User: The target is a CdiI immunity protein domain-containing protein from Cupriavidus.

Target sequence: MSKTRYPDLWQLLGAYFNQDFDLFGNSIEDLTDLYIFESDGATRRRVLRDIETFRSKHAGDFEEAYRREFREEIDWGISHEAFLGKVERLIHDSL

Starting binder: SEEEYLYIKVNARRVIILLRHILKGLPKEAARKYGGKVEEAAEALRRLADKEPEERARIIADTAEVMEELAKEIPPKEERAARRTKELLEELL

Folding the sequences together gives this model.
Amino acid sequence: MSKTRYPDLWQLLGAYFNQDFDLFGNSIEDLTDLYIFESDGATRRRVLRDIETFRSKHAGDFEEAYRREFREEIDWGISHEAFLGKVERLIHDSL
Amino acid sequence: SEEEYLYIKVNARRVIILLRHILKGLPKEAARKYGGKVEEAAEALRRLADKEPEERARIIADTAEVMEELAKEIPPKEERAARRTKELLEELL
């Protein structure tokens, strides 16, 4: 299960990037900023590690693997790889 | 199990986010009447996955009751969040 393979990433996506997101944010940046505000640096570093592990494992099948591992409930109009790249950059810059 | 722990943890966080949204949007009188209870619920939920099953159930039930009462007295956007909070809590029972 993805919640045990990528537990910190799974927590981020499940809690912040779900179908209720429009109650507390309007963009990838808004939701990621909310996560950053509510998390500590150690947790953010674990999320970055989960993202890198996922990217490394699925370089050849990223979009299919993402759909299999995580529930995508929001269409941001970009690939899942681009989406995680945006989230990763924002989290990285917050450290 | 680790899967159950992570499931409770993510849903507790979803509830906390909704409760904080509700707190920010409470009308003055509703904030005075319910603000403390909502803050207490959010704090109790932070470690929900670490609590004993009986204590988890009590926290969940108490929070759902607060949401039911609160929903009658708040604007539509916050009411939607309160109803959604109750749904998530019921799934955790």

Expert: All structures and binding effects here are computed, not measured.

User: What comes of swapping the binder's lysine 9 to isoleucine and arginine 80 to isoleucine?

Expert: Lys9, in helix 1, touches target Gln11; Arg80, in helix 4, meets target Leu23 and salt-bridges Asp22. Predicted affinity is far lower. Both isoleucines hardly reach the target, and binder hydrogen bonds to Gln11 disappear, so lost polar contacts may be responsible.

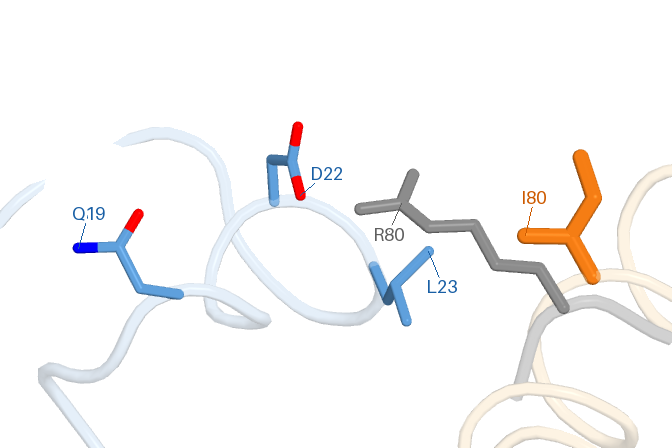
Arginine 80 to isoleucine near Asp22 and Leu23, with the old side chain gray, the new orange and target residues blue. Each close-up shows one of several predicted models, with close polar atoms joined by dashes; the description keeps to bonds found in a majority of the models.

User: And arginine 14 to lysine with arginine 20 to glutamate?

Expert: These helix 1 arginines pair with target Asp20 and Glu38, respectively. Predicted affinity is about unchanged, so the start remains the running best. Lys14 keeps its salt bridge, while the lost Glu38 pairing appears dispensable.

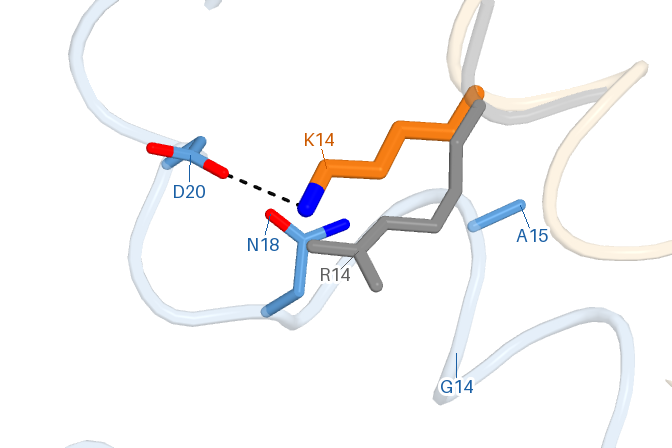
Arginine 14 to lysine beside target Asn18 and Asp20.

User: Arginine 13 to valine and arginine 80 to leucine?

Expert: Arg13 touches target Ala15, Tyr16 and Glu38; Arg80 pairs with Asp22. This step is computed to be strongly unfavorable. No reliable placement emerges, though removing both salt bridges is a plausible cause.

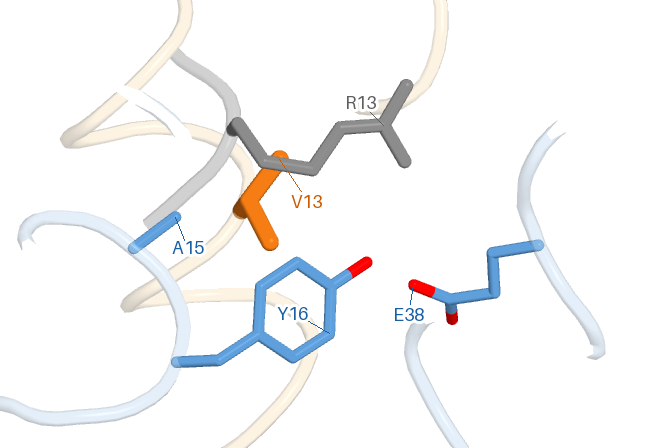
Arginine 13 to valine with target Ala15, Tyr16 and Glu38.

User: What about valine 10 to glutamine and arginine 84 to histidine?

Expert: Val10 nestles against target Trp10, Gln11, Gly14 and Ala15; Arg84 pairs with Asp20. The variant is predicted to bind more weakly. Both replacements form hydrogen bonds, perhaps too little compensation for losing that pairing and the bridge to target Asp22.

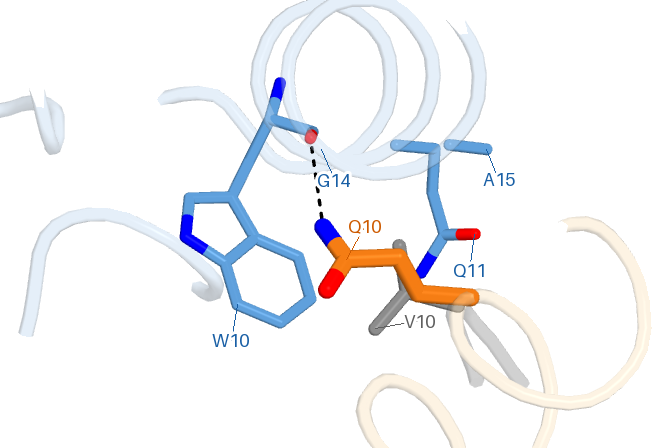
Valine 10 to glutamine beside target Trp10 and Gln11.

User: Leucine 18 to histidine and lysine 77 to arginine?

Expert: Leu18 grazes target Leu23, and Lys77 rests against it. The step is computed to be roughly neutral. His18 reaches target Asp20 and Phe24, possibly offsetting lost contact with Asp22 and Leu23.

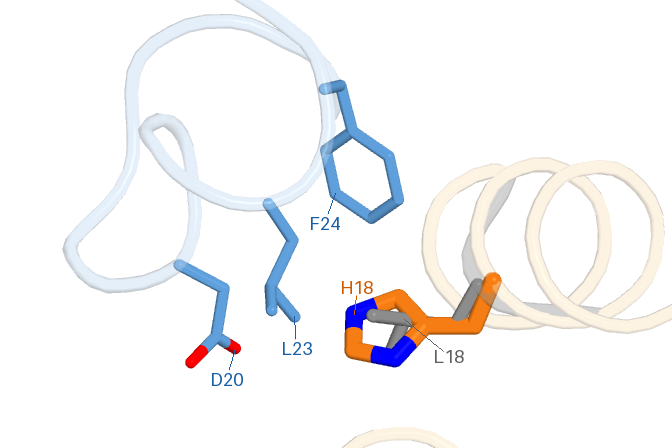
Leucine 18 to histidine near target Asp20 and Phe24.

User: How about arginine 14 to proline and lysine 77 to leucine?

Expert: Arg14 touches target Gly14, Ala15, Asn18 and Asp20; Lys77 meets Leu23. Predicted affinity is much lower, and the binder's placement is uncertain. Proline removes a charge and probably disrupts the middle of helix 1.

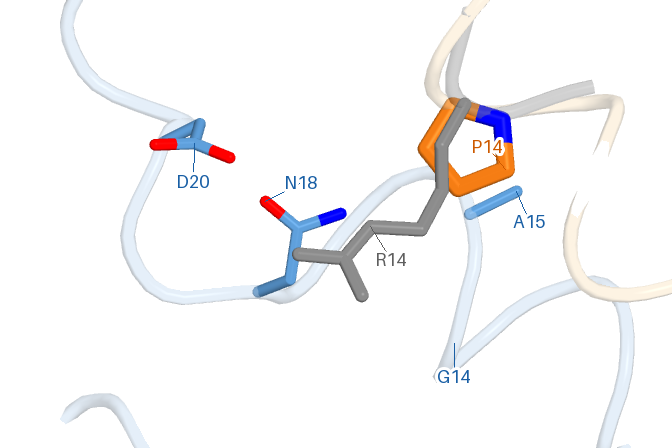
Arginine 14 to proline, overlaid on the earlier pose, near target Asn18 and Asp20.

User: Leucine 6 to glutamate and lysine 9 to glycine?

Expert: Leu6 lies against target Lys3, Thr4 and Pro7, and Lys9 against Gln11. This design is predicted to bind far more weakly. Glu6 keeps only a backbone hydrogen bond to target Gln11. Lost packing likely matters, and glycine may loosen the helix.

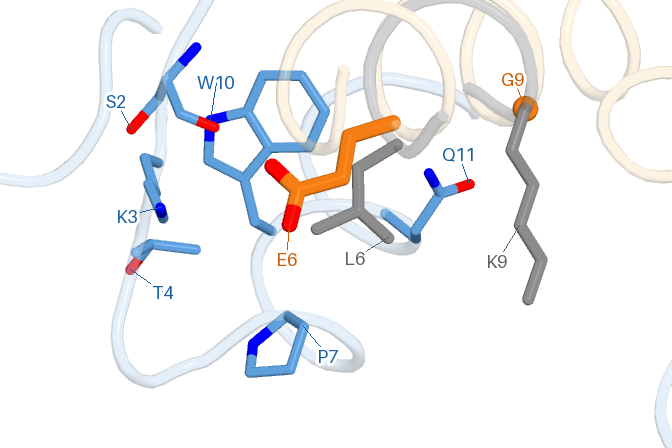
Leucine 6 to glutamate and lysine 9 to glycine near target Pro7 and Gln11.

User: Arginine 14 to methionine with lysine 77 to aspartate?

Expert: Arg14 bridges to target Asp20, and Lys77 touches Leu23. The pair is computed to be very unfavorable. Met14 retains only target Ala15 and Asp77 makes no lasting contact, suggesting a cost to shedding positive charge near this acidic loop.

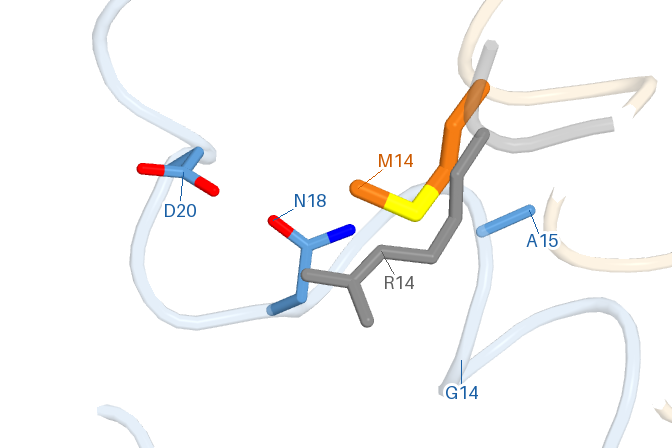
Arginine 14 to methionine beside target Ala15 and Asp20.

User: What about arginine 13 to glutamine and leucine 88 to isoleucine?

Expert: Arg13 contacts target Ala15, Tyr16 and Glu38; Leu88 has no stable partner. Predicted affinity is higher, making this the running best. Gln13 keeps the packing and hydrogen-bonds to target Tyr16 and Glu38, while Ile88 brushes Asp20. Those bonds may help, but either swap could be responsible.

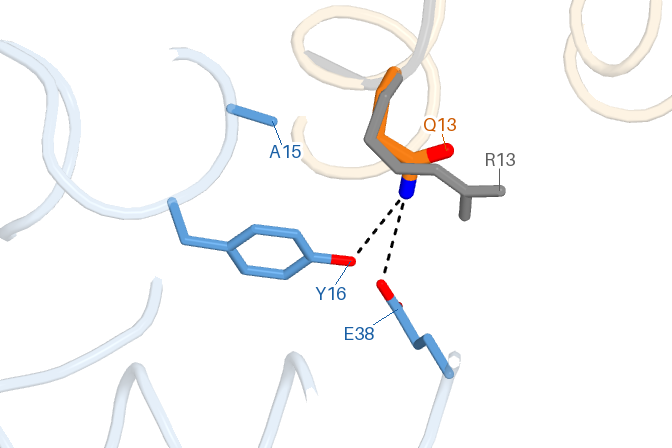
Arginine 13 to glutamine beside target Tyr16 and Glu38.

User: Leucine 6 to phenylalanine and arginine 14 to lysine?

Expert: Leu6 touches target Lys3, Thr4 and Gln11; Arg14 pairs with Asp20. Here predicted affinity is lower. Lys14 preserves the bridge and Phe6 reaches target Pro7, but binder Val10 loses target Trp10 and Ala15, perhaps displaced by the bulky ring.

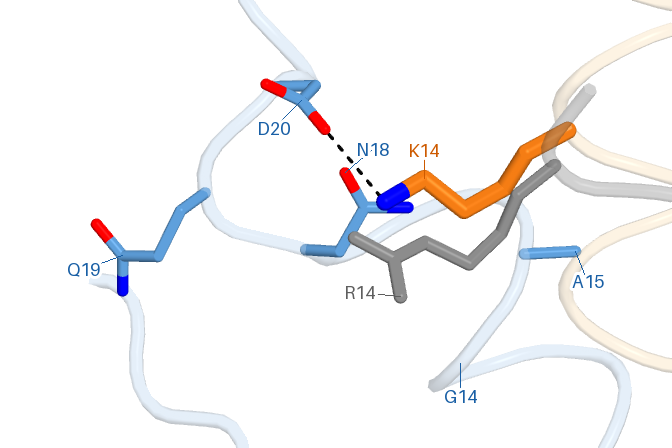
Arginine 14 to lysine near target Ala15, Asn18 and Asp20.

User: Tyrosine 7 to proline and leucine 93 to glutamine?

Expert: Tyr7 skims target Lys3; Leu93, at the binder's tail, has no lasting contact. The result is predicted to bind more tightly and becomes the running best. Binder Pro7 and Leu6 now meet target Trp10, while Gln93 stays free. Proline may be tolerated this early in the helix, improving nonpolar packing on the ring.

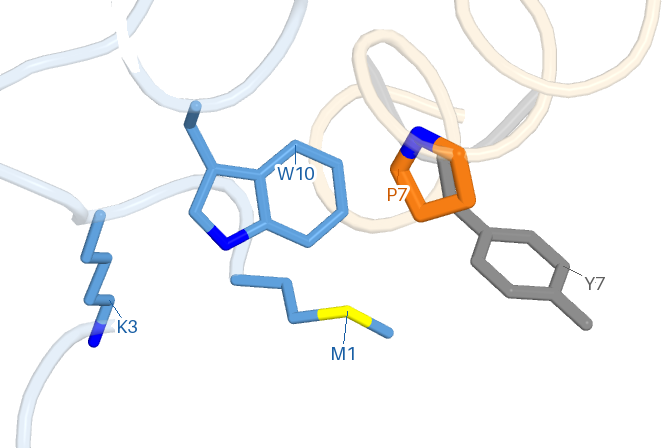
Tyrosine 7 to proline near target Lys3 and Trp10.

User: And leucine 18 to phenylalanine with arginine 84 to alanine?

Expert: Leu18 now touches target Phe24, and Arg84 pairs with Asp20. These swaps are computed to be unfavorable. Phe18 and binder Arg80 both reach target Asp20, which Ala84 scarcely meets. Lost packing at position 84 or added bulk at 18 could explain it.

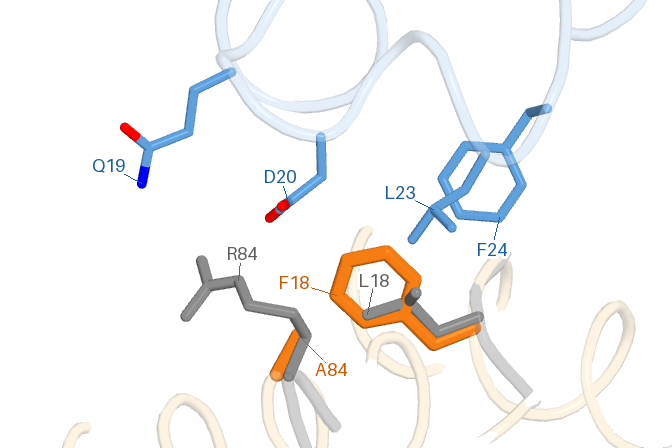
Leucine 18 to phenylalanine and arginine 84 to alanine near target Asp20 and Phe24.

User: Glutamate 3 to asparagine and arginine 14 to histidine?

Expert: Glu3 grazes target Ser2; Arg14 contacts Ala15 and Asp20. Predicted affinity is lower. Asn3 changes little, while His14 touches target Asn18 and replaces the Asp20 salt bridge with a hydrogen bond, probably a poorer match for the carboxylate.

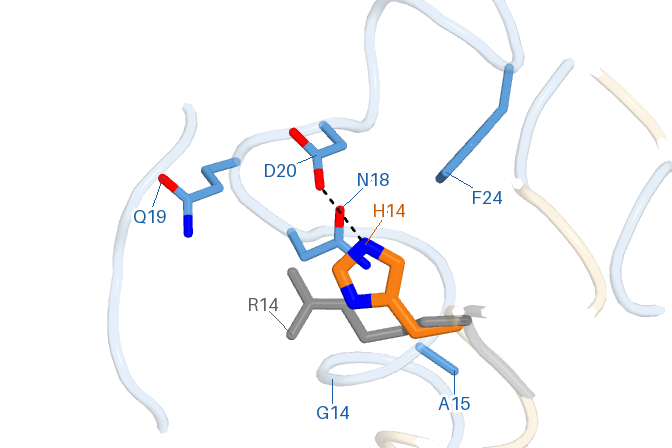
Arginine 14 to histidine beside target Asn18 and Asp20.

User: Leucine 6 to valine and arginine 84 to histidine?

Expert: Leu6 spans target Pro7 and Trp10; Arg84 bridges to Asp20. The variant is predicted to bind much more weakly. Val6 reaches only target Trp10, and His84 hydrogen-bonds to Asp20. Shorter reach at position 6 may contribute.

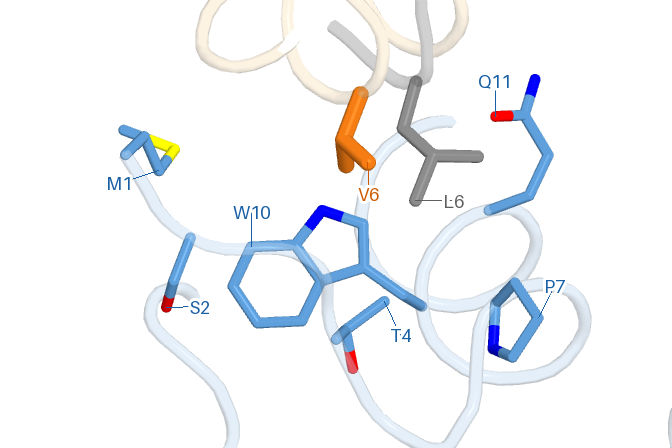
Leucine 6 to valine near target Pro7 and Trp10.

User: How about leucine 6 to methionine and valine 10 to leucine?

Expert: Both original residues contact target Trp10 and its neighbors. Predicted affinity hardly moves. Met6 still spans target Pro7 and Trp10, and Leu10 covers Trp10, Gly14 and Ala15, so similar nonpolar chains seem acceptable.

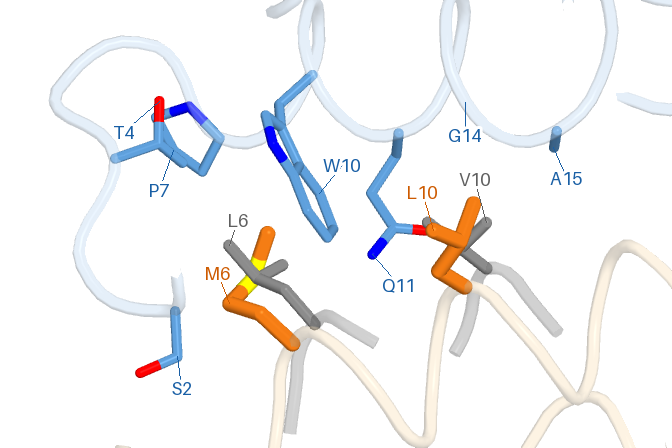
Leucine 6 to methionine and valine 10 to leucine near target Pro7, Trp10 and Ala15.

User: Glutamine 13 to arginine and glutamate 73 to aspartate?

Expert: Gln13 hydrogen-bonds to target Tyr16; Glu73, in helix 3, lacks a regular partner. The step is computed to be about neutral. Arg13 regains its bridge to target Glu38, and Asp73 stays unengaged. This cautions against crediting glutamine alone for the earlier gain.

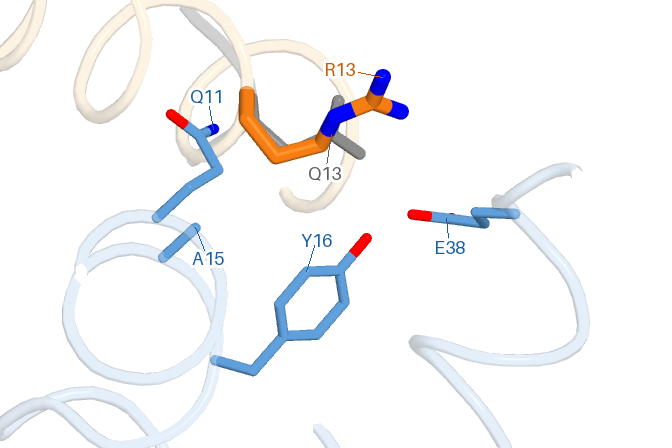
Glutamine 13 to arginine beside target Tyr16 and Glu38.

User: Glutamate 2 to serine and isoleucine 16 to phenylalanine?

Expert: Glu2 brushes target Ser2, and Ile16 holds no contact. Predicted affinity is similar. The serine grazes target Lys3, and Phe16 meets Glu38, perhaps balancing packing lost at target Ala15 and Tyr16.

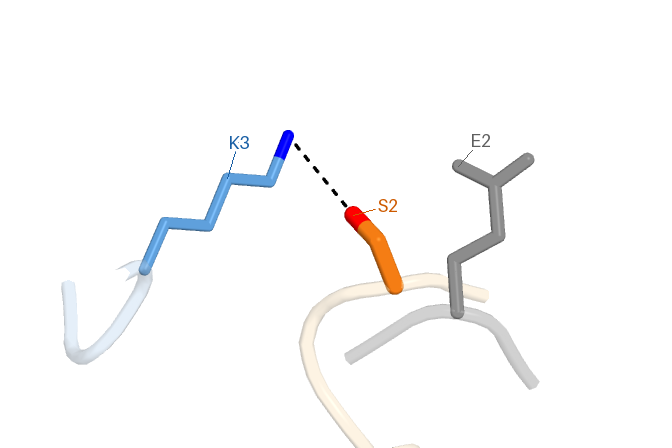
Glutamate 2 to serine near target Lys3.

User: Alanine 81 to serine and arginine 84 to aspartate?

Expert: Ala81 skims target Leu23; Arg84 pairs with Asp20. This design is predicted to bind about as tightly. Ser81 changes little, and Asp84 lies against target Asp20 despite their like charges. Binder Arg80 may compensate by engaging target Asp20 and the Gln19 backbone.

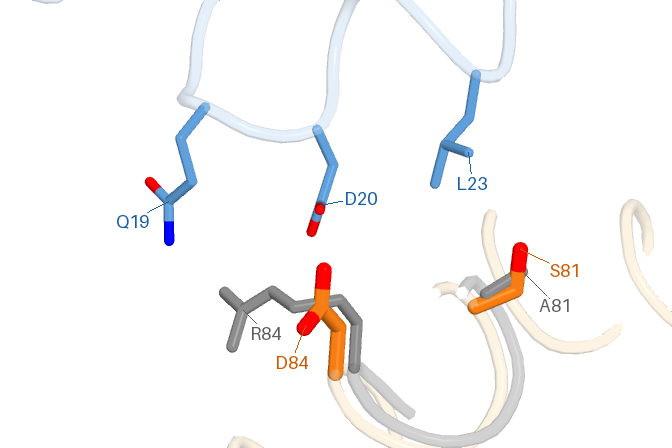
Alanine 81 to serine and arginine 84 to aspartate near target Asp20 and Leu23.

User: Lysine 9 to glutamate and arginine 80 to lysine?

Expert: Lys9 contacts target Gln11; Arg80 meets Asp22 and Leu23. The combination is computed to be unfavorable. Glu9 keeps only its backbone hydrogen bond, and Lys80 touches target Leu23 without bridging to Asp22. Either loss could matter.

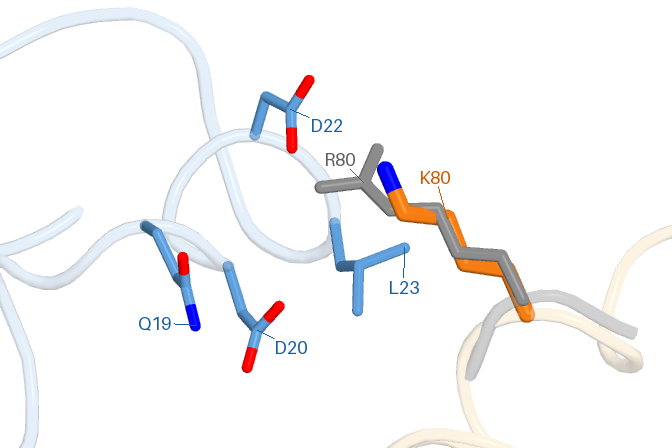
Arginine 80 to lysine near target Asp22 and Leu23.

User: Which design is best overall?

Expert: The highest predicted affinity belongs to the design carrying arginine 13 to glutamine, leucine 88 to isoleucine, tyrosine 7 to proline and leucine 93 to glutamine. Its interface is confidently modelled.

Final binder: SEEEYLPIKVNAQRVIILLRHILKGLPKEAARKYGGKVEEAAEALRRLADKEPEERARIIADTAEVMEELAKEIPPKEERAARRTKEILEELQ

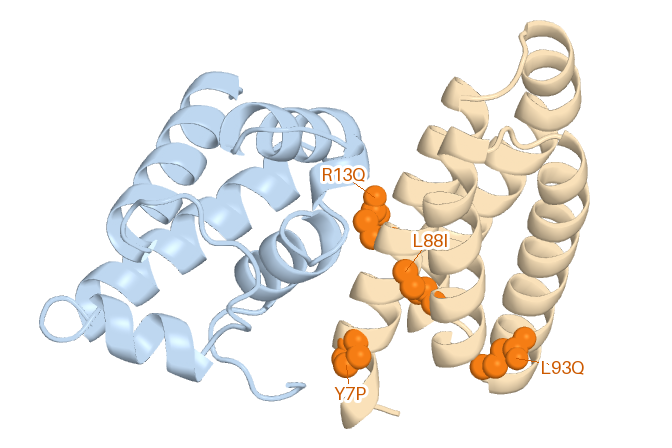
The final complex, with the target pale blue, the binder pale orange and changed side chains as orange spheres.

User: What does this target want from a binder?

Expert: The predictions favor nonpolar helix 1 side chains around target Trp10: leucine or methionine at 6, proline at 7, and valine or leucine at 10. Binder Lys9 meets target Gln11, while binder Ile17, Leu18 and His21 cover target Phe24. Glutamine or arginine suits position 13, beside target Tyr16. For the acidic loop, they favor arginine or possibly lysine at 14, facing target Asp20, and arginine at 80, facing Asp22. Binder Arg20 and Arg84 also form salt bridges, though each seems replaceable in some settings.

The predictions disfavor removing the charge at 14, placing proline mid-helix, replacing Lys9 or Arg80, and putting short, acidic or aromatic residues at 6. Because every step pairs two swaps, these individual preferences remain inferences.